Fitting a nanobody to a WYL domain-containing protein

How does a binder cover exposed hydrophobic side chains while satisfying the charges and backbone groups beside them? This site on a WYL domain-containing protein from Verrucomicrobiota poses that problem, with leucines, a valine and a tyrosine lying among charged residues on helices and loops. All structures and binding outcomes here are computed, and none is measured.

Target sequence: MTQAFEILGKFDHESDCQKLLYAPLAQKLTFRESNVYRVDYEGDSAAVEAFVRQVLLDPISQDVRDATTPAFDKAAFVLDYGMKGGALDLEKETILGYFRSLSNPGFTITKLTLRKRIYVFGADASETPFVRDICNPAIHTWEVKRAA

Starting nanobody: QVQLVESGGGLVQAGGSLRLSCAASGNIDRFYVVGWYRQTPGSQRELVATISSKDFDNAGNTNYVDSVKGRFTISGDNAKNTVYLQMSSLKPEDTAVYYCNLVLVGPRIIQSESYWGQGTQVTVSS

Predicted complex (target, then binder):
């Protein structure tokens, strides 16, 4: 069984993409970002959602949503990236270590996948400088999804 | 609120061994995770090993990057709040500054506090 959660700041705004990149951009682009947690599990689906909301979400400053659809459909593209298999991810290991410390959580985690999404806004935006400056092919995998 | 001091670095010949220590002091009153990182000039820090405070006596729950598996061992001592990195079969490519990072887990994982030591140099000569 799988649930995927996208966590976003409630009060975040579109920010200048130049903050993300080493090379200057020819045009003004803006971005939003989120964290995605995909939980493969066996057991109680409601317990998985409770764990995410109680452990991974700050309810004062953040929202959580279903990650199967994009949070911002007006984005020119979404860069979705995360750690390669074989690379070590401290956030993932911290979550798993904490989960192992719980008594009777109501489910077992069979796989945990962490991704980051960068939603880029602006006409004719190219993903090339973003992949070049943000992703490292030695340790990351990534996917770019474009609006139709 | 937490201070980390790394020690045990130095110069060693290839094939040799070193034991790094990360001694934590201050208010450590809850679950934490320690990662050992290493960094060469001009590169980002690379996480090489992790251990949680509840797994200090359980080697089965330690994690390593593939390049050090079988050569490095992470362990901890709860009485001393100290985490160790035993490095064996050292290679010149292990030459780096080694940093420990302690994540003191908050009521929610996103509210955790991260602390870094100043680093200890490891140099492996051929």
């Amino acid at each position: 069984m799988t649930q995927a959660f996208e966590i976003l700041g409630k009060f975040d705004h579109e920010s200048d993409c130049q903050k993300l990149l080493y090379a200057p951009l020819a045009q003004k682009l803006t971005f939003r970002e989120s964290n995605v947690y995909r939980v493969d599990y066996e057991g109680d689906s409601a317990a998985v959602e409770a764990f995410v909301r109680q452990v991974l979400l700050d309810p004062i400053s953040q929202d959580v949503r279903d990650a199967t659809t994009p949070a911002f459909d007006k984005a020119a593209f979404v860069l979705d990236y995360g750690m390669k298999g074989g690379a070590l991810d401290l956030e993932k290991e911290t979550i798993l270590g904490y989960f192992r410390s719980l008594s009777n959580p109501g489910f077992t985690i069979t796989k945990l996948t962490l991704r980051k999404r960068i939603y880029v806004f602006g006409a004719d935006a190219s993903e090339t400088p973003f992949v070049r400056d943000i992703c490292n092919p030695a340790i990351h995998t990534w996917e770019v999804k474009r609006a139709a | 609120q937490v201070q980390l001091v790394e020690s045990g670095g130095g110069l060693v010949q290839a094939g040799g061994s070193l034991r790094l220590s990360c001694a934590a002091s201050g208010n450590i009153d809850r679950f934490y995770v320690v990662g050992w990182y290493r960094q060469t000039p001009g590169s980002q820090r690379e996480l090489v090993a992790t251990i949680s405070s509840k797994d200090f006596d359980n080697a089965g729950n330690t994690n390593y990057v593939d390049s050090v598996k079988g050569r490095f061992t992470i362990s901890g001592d709860n009485a001393k709040n100290t985490v160790y990195l035993q490095m064996s079969s050292l290679k010149p490519e292990d030459t780096a500054v080694y940093y420990c990072n302690l994540v003191l887990v908050g009521p929610r994982i996103i509210q955790s506090e991260s602390y870094w030591g100043q680093g200890t140099q490891v140099t492996v000569s051929s």

Numbering is sequential along each chain, not by an antibody scheme, and residues are the nanobody's unless marked as the target's. Each variant is built on and compared with the current lead, initially the starting nanobody.

The first variant swaps Asp55 to Trp, Arg108 to Met and Ile110 to Glu, and is predicted to bind much worse. Asp55, in CDR2, forms a salt bridge with target Arg100, while Arg108, in CDR3, hydrogen-bonds to the backbone of target Arg53, Gln54 and Leu57. Their replacements lack that chemistry, and Glu110 may repel target Asp58, but the variant cannot be placed reliably.

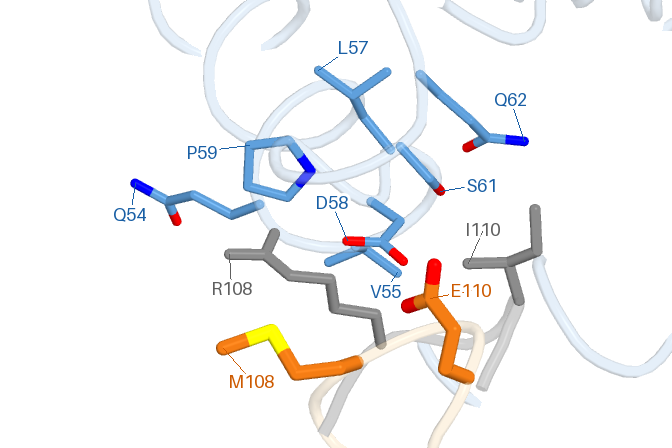
Arg108 to Met and Ile110 to Glu are overlaid on the lead's pose near target Leu57 and Asp58, with old side chains gray, new ones orange and target residues blue. Dashes in these pictures mark polar contacts in a single prediction; the text follows the consensus of the predictions, so the two can differ.

With Val33 to Pro and Asp55 to Asn, predicted affinity decreases sharply. Val33, in CDR1, rests against target Thr94. The new arrangement is uncertain, but proline may distort the backbone, and asparagine lacks the charge for the salt bridge.

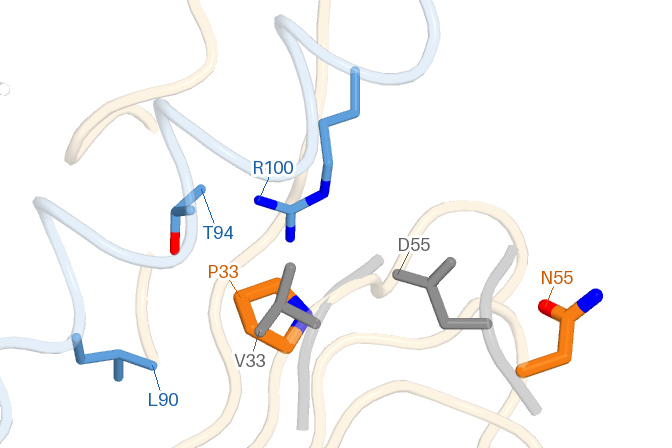
Val33 to Pro and Asp55 to Asn appear with target Leu90, Thr94 and Arg100.

Arg108 to Leu, alone, is predicted to diminish binding. No dependable complex emerges, but leucine's side chain cannot donate arginine's hydrogen bonds to the target backbone, a plausible reason for the loss.

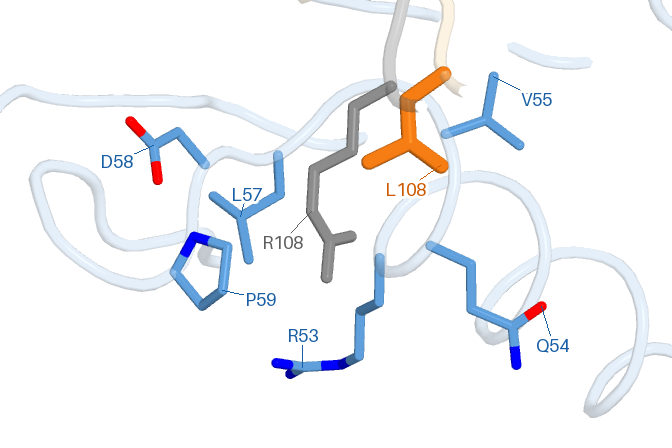
Arg108 to Leu is shown beside target Arg53, Gln54 and Leu57.

Swapping Phe31 to Val and Thr50 to Leu is expected to hurt. Phe31, in CDR1, lies on target Gly97 and Tyr98, and Thr50, in CDR2, touches target Leu90. Valine may be too short to replace the ring, though the new contacts are unresolved and either swap could be responsible.

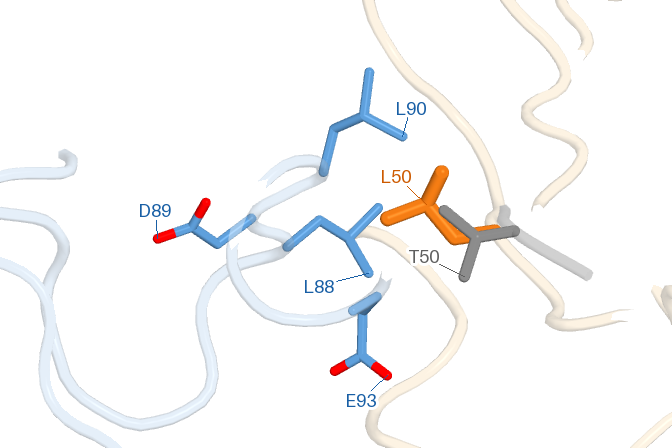
Thr50 to Leu appears near target Leu88, Leu90 and Glu93.

Ile109 to Leu leaves predicted affinity about the same. Both isomers make a backbone hydrogen bond with target Val55 and nestle against target Val55, Leu56, Thr94 and Ile95, which probably explains the tolerance. Contact with target Tyr98 disappears, while Asp66 reaches target Gly86. The current lead keeps isoleucine.

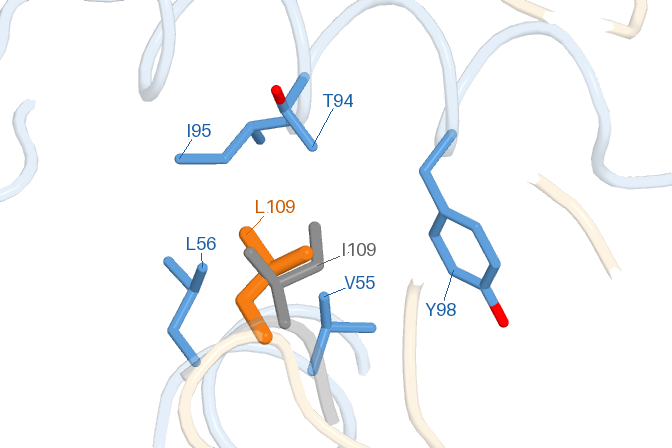
Ile109 to Leu sits among target Val55, Leu56, Ile95 and Tyr98.

A variant combining Phe31 to Leu, Thr50 to Asn and Arg108 to Leu is predicted to bind far worse. It repeats the unfavorable Leu108, removes the ring against target Tyr98 and sets an amide near target Leu90. Without a trustworthy structure, the added costs cannot be separated.

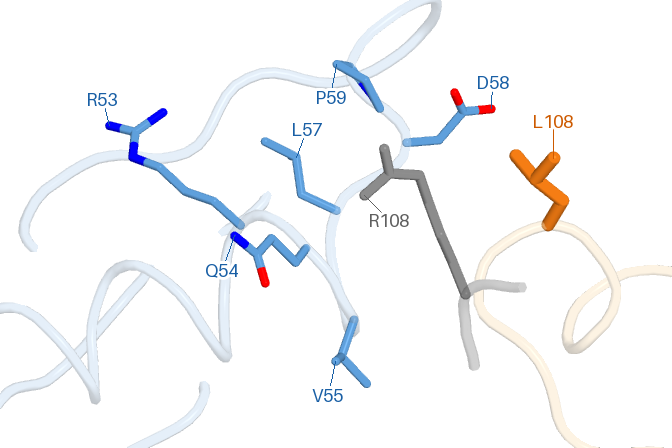
Arg108 to Leu is overlaid on the lead's pose near target Gln54 and Leu57.

Thr50 to Trp is predicted to diminish binding greatly. Threonine already touches target Leu90, so a bulky indole probably has no room, although the model settles on no clear placement.

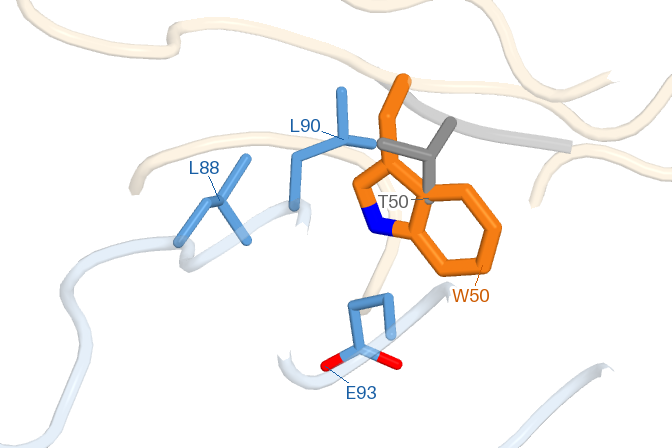
Thr50 to Trp is drawn with target Leu88, Leu90 and Glu93.

Together, Phe31 to Ile and Arg108 to Glu are expected to hurt badly. The resulting contacts are uncertain, but the ring on target Gly97 and Tyr98 is gone, and glutamate would offer negative charge to backbone carbonyls that favor hydrogen-bond donors.

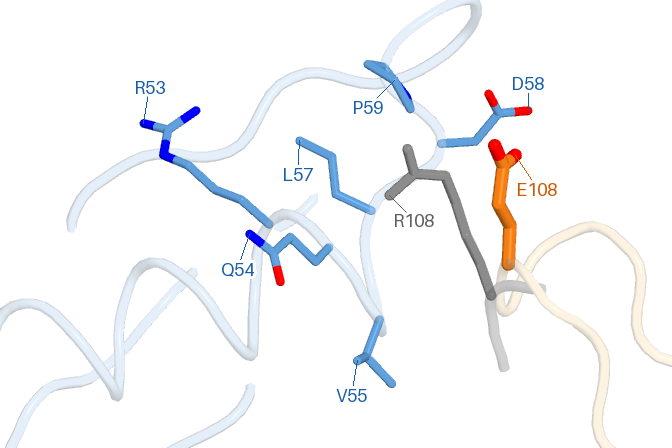
Arg108 to Glu is laid onto the lead's pose beside target Gln54, Leu57 and Asp58.

Predicted affinity decreases steeply with Asp55 to Glu and Val105 to Asp. Glutamate keeps the charge facing target Arg100 but may overreach. Val105, in CDR3, grazes target Thr94 and Tyr98, where a partly buried carboxylate could be costly. No reliable structure tests either idea.

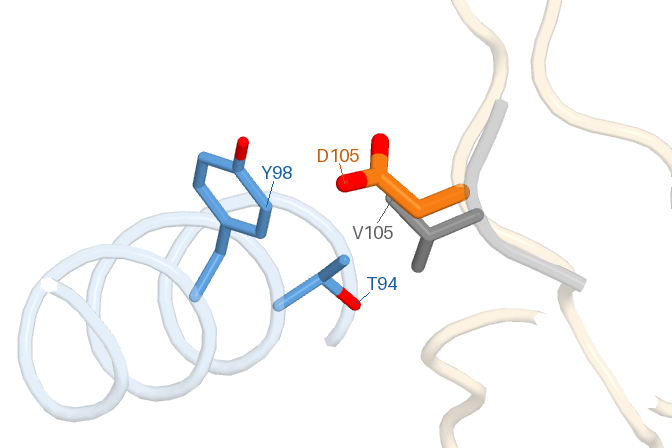
Val105 to Asp is laid onto the lead's pose near target Thr94 and Tyr98.

Thr50 to Val is predicted to boost binding, and this variant becomes the current lead. Replacing a hydroxyl with a methyl shifts the residue's contact from target Leu90 to target Glu93, and framework Asp66 gains a backbone hydrogen bond with target Gly86. A nonpolar group of unchanged size plausibly suits this leucine-rich patch.

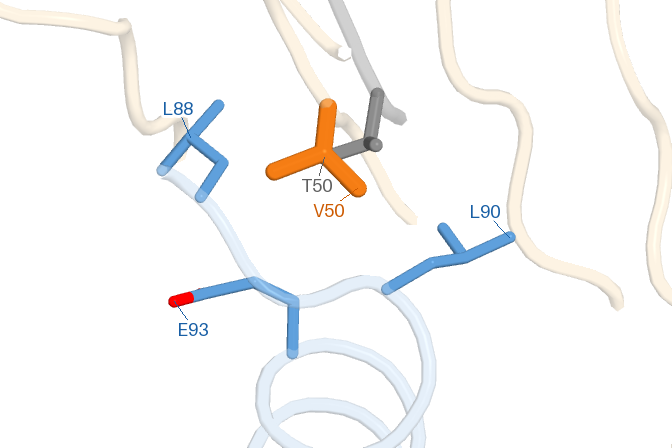
Thr50 to Val appears with target Leu88, Leu90 and Glu93.

The variant with Val33 to His and Arg108 to Leu is predicted to bind much worse. Its placement is doubtful, but histidine may crowd target Thr94, and leucine forfeits arginine's hydrogen bond to the backbone of target Leu57.

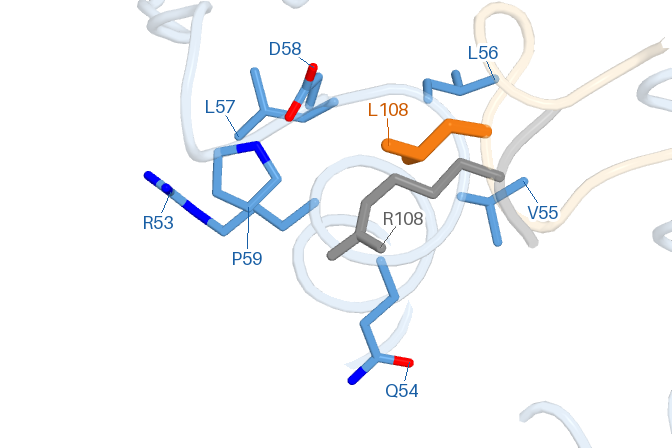
Arg108 to Leu is overlaid on the lead's pose near target Val55, Leu57 and Pro59.

With Arg108 to Gln and Ile110 to Pro, predicted affinity increases, and both swaps enter the current lead. Gln108 still touches target Val55 but lacks the hydrogen bond to target Leu57, so arginine is not indispensable. Pro110 settles against target Leu56 and Leu57, where isoleucine only skimmed the surface. Gln111 gains a hydrogen bond to target Asp58 and Val50 reaches target Leu90, while Asp66 loses its backbone bond. Neither swap can be credited alone.

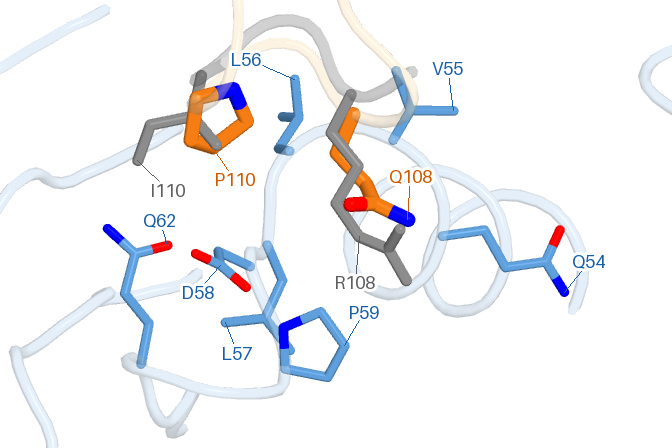
Arg108 to Gln and Ile110 to Pro lie along target Val55, Leu56 and Leu57.

Swapping Asp55 to Glu, Gln108 to Trp and Ile109 to Phe is expected to hurt severely. Two aromatic rings may overcrowd the area around target Val55, which both old CDR3 residues touch, and the longer acid may strain the salt bridge. The modelled complex is too uncertain to say which matters.

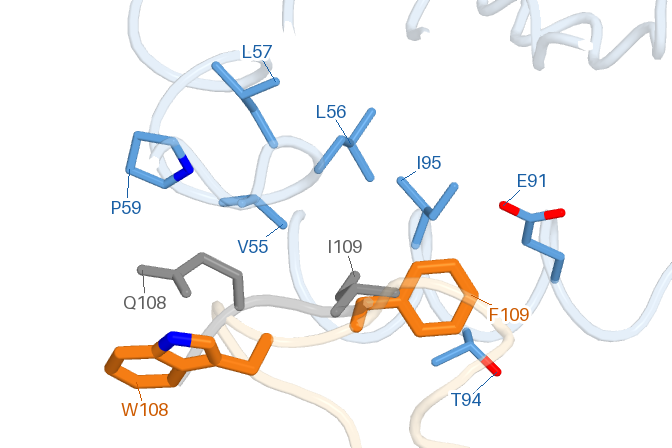
Gln108 to Trp and Ile109 to Phe appear with target Val55, Pro59 and Ile95.

A variant carrying Asn101 to Tyr, Pro110 to Ser and Gln111 to Asn is predicted to bind better and becomes the current lead. At the base of CDR3, Tyr101 presses on target Leu90, which asparagine hardly reached. Ser110 only brushes target Leu56 and Asp58, and Asn111 lacks the hydrogen bond to the latter. The tyrosine's packing may outweigh these losses, but it is not tested alone.

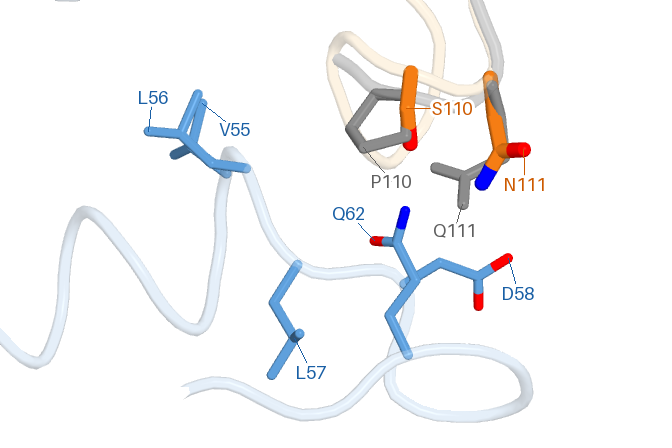
Pro110 to Ser and Gln111 to Asn are shown near target Leu56 and Asp58.

Phe31 to Trp with Gln108 to Tyr is predicted to diminish binding greatly. Trp31 keeps target Tyr98 but loses target Gly97 and Ser101, while Tyr108 leaves target Val55 for the adjoining loop. Lys54 also parts from target Ser101, and Asn61 loses its hydrogen bond to target Arg100. Although Val33 gains target Leu90, the larger rings seem to shift the nanobody off the helix.

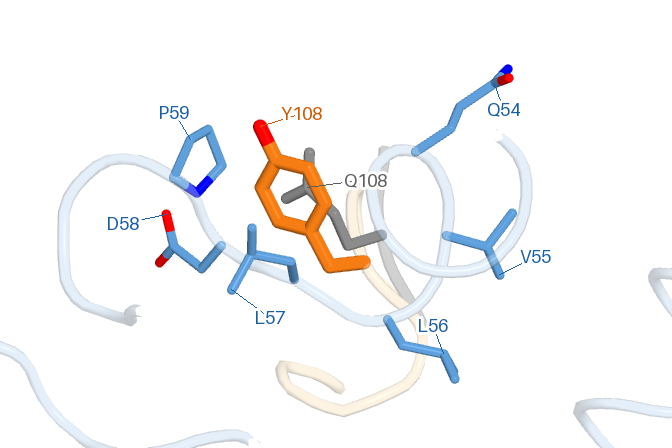
Gln108 to Tyr is drawn beside target Leu57, Asp58 and Pro59.

Ser110 to Pro is expected to help, and the swap is kept. Proline restores close contact with target Leu56, and Gln108 now reaches target Pro59. This single swap isolates proline's advantage over serine, probably a mix of nonpolar packing and a stiffer loop.

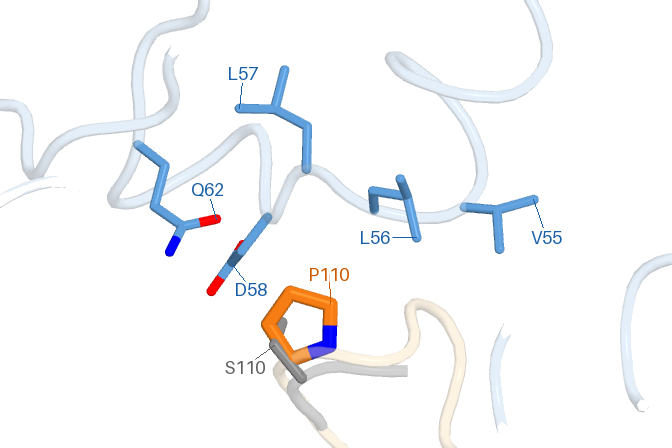
Ser110 to Pro appears with target Leu56, Leu57 and Asp58.

That variant is the best overall, with a confidently modelled interface, and is predicted to bind far better than the start. It carries Thr50 to Val, Asn101 to Tyr, Arg108 to Gln, Ile110 to Pro and Gln111 to Asn.

Final nanobody: QVQLVESGGGLVQAGGSLRLSCAASGNIDRFYVVGWYRQTPGSQRELVAVISSKDFDNAGNTNYVDSVKGRFTISGDNAKNTVYLQMSSLKPEDTAVYYCYLVLVGPQIPNSESYWGQGTQVTVSS

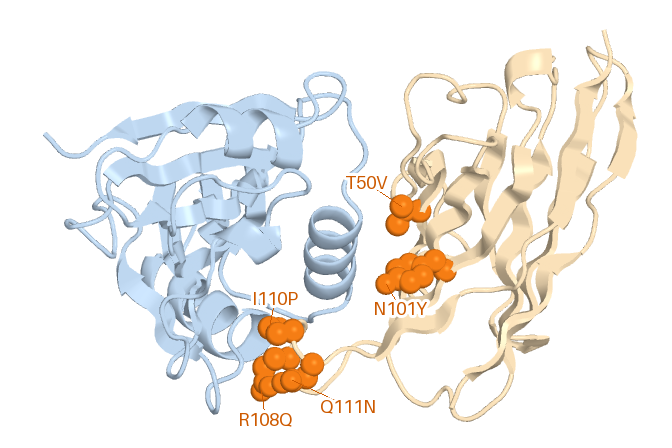
The final complex shows the target in pale blue and the nanobody in pale orange, with changed side chains as orange spheres.

The predictions favor a binder that covers target Leu88 and Leu90 with Leu47, a compact nonpolar residue at 50 and, tentatively, tyrosine at 101. Along target Val55 and Leu56, they favor isoleucine or leucine at 109, with its backbone hydrogen bond, followed by proline at 110. Glutamine is accommodated at 108 in that setting. On the target helix, Phe31 covers target Gly97 and Tyr98, Val33 meets target Thr94, Asn63 hydrogen-bonds to target Glu93, and Asp55 pairs with target Arg100.

The clearest things to avoid are tryptophan at 50 and leucine at 108. The predictions also disfavor aromatic rings at 108 or 109, acids at 105, 108 or 110, and replacing Phe31, Val33 or Asp55, though that evidence comes only from combined swaps.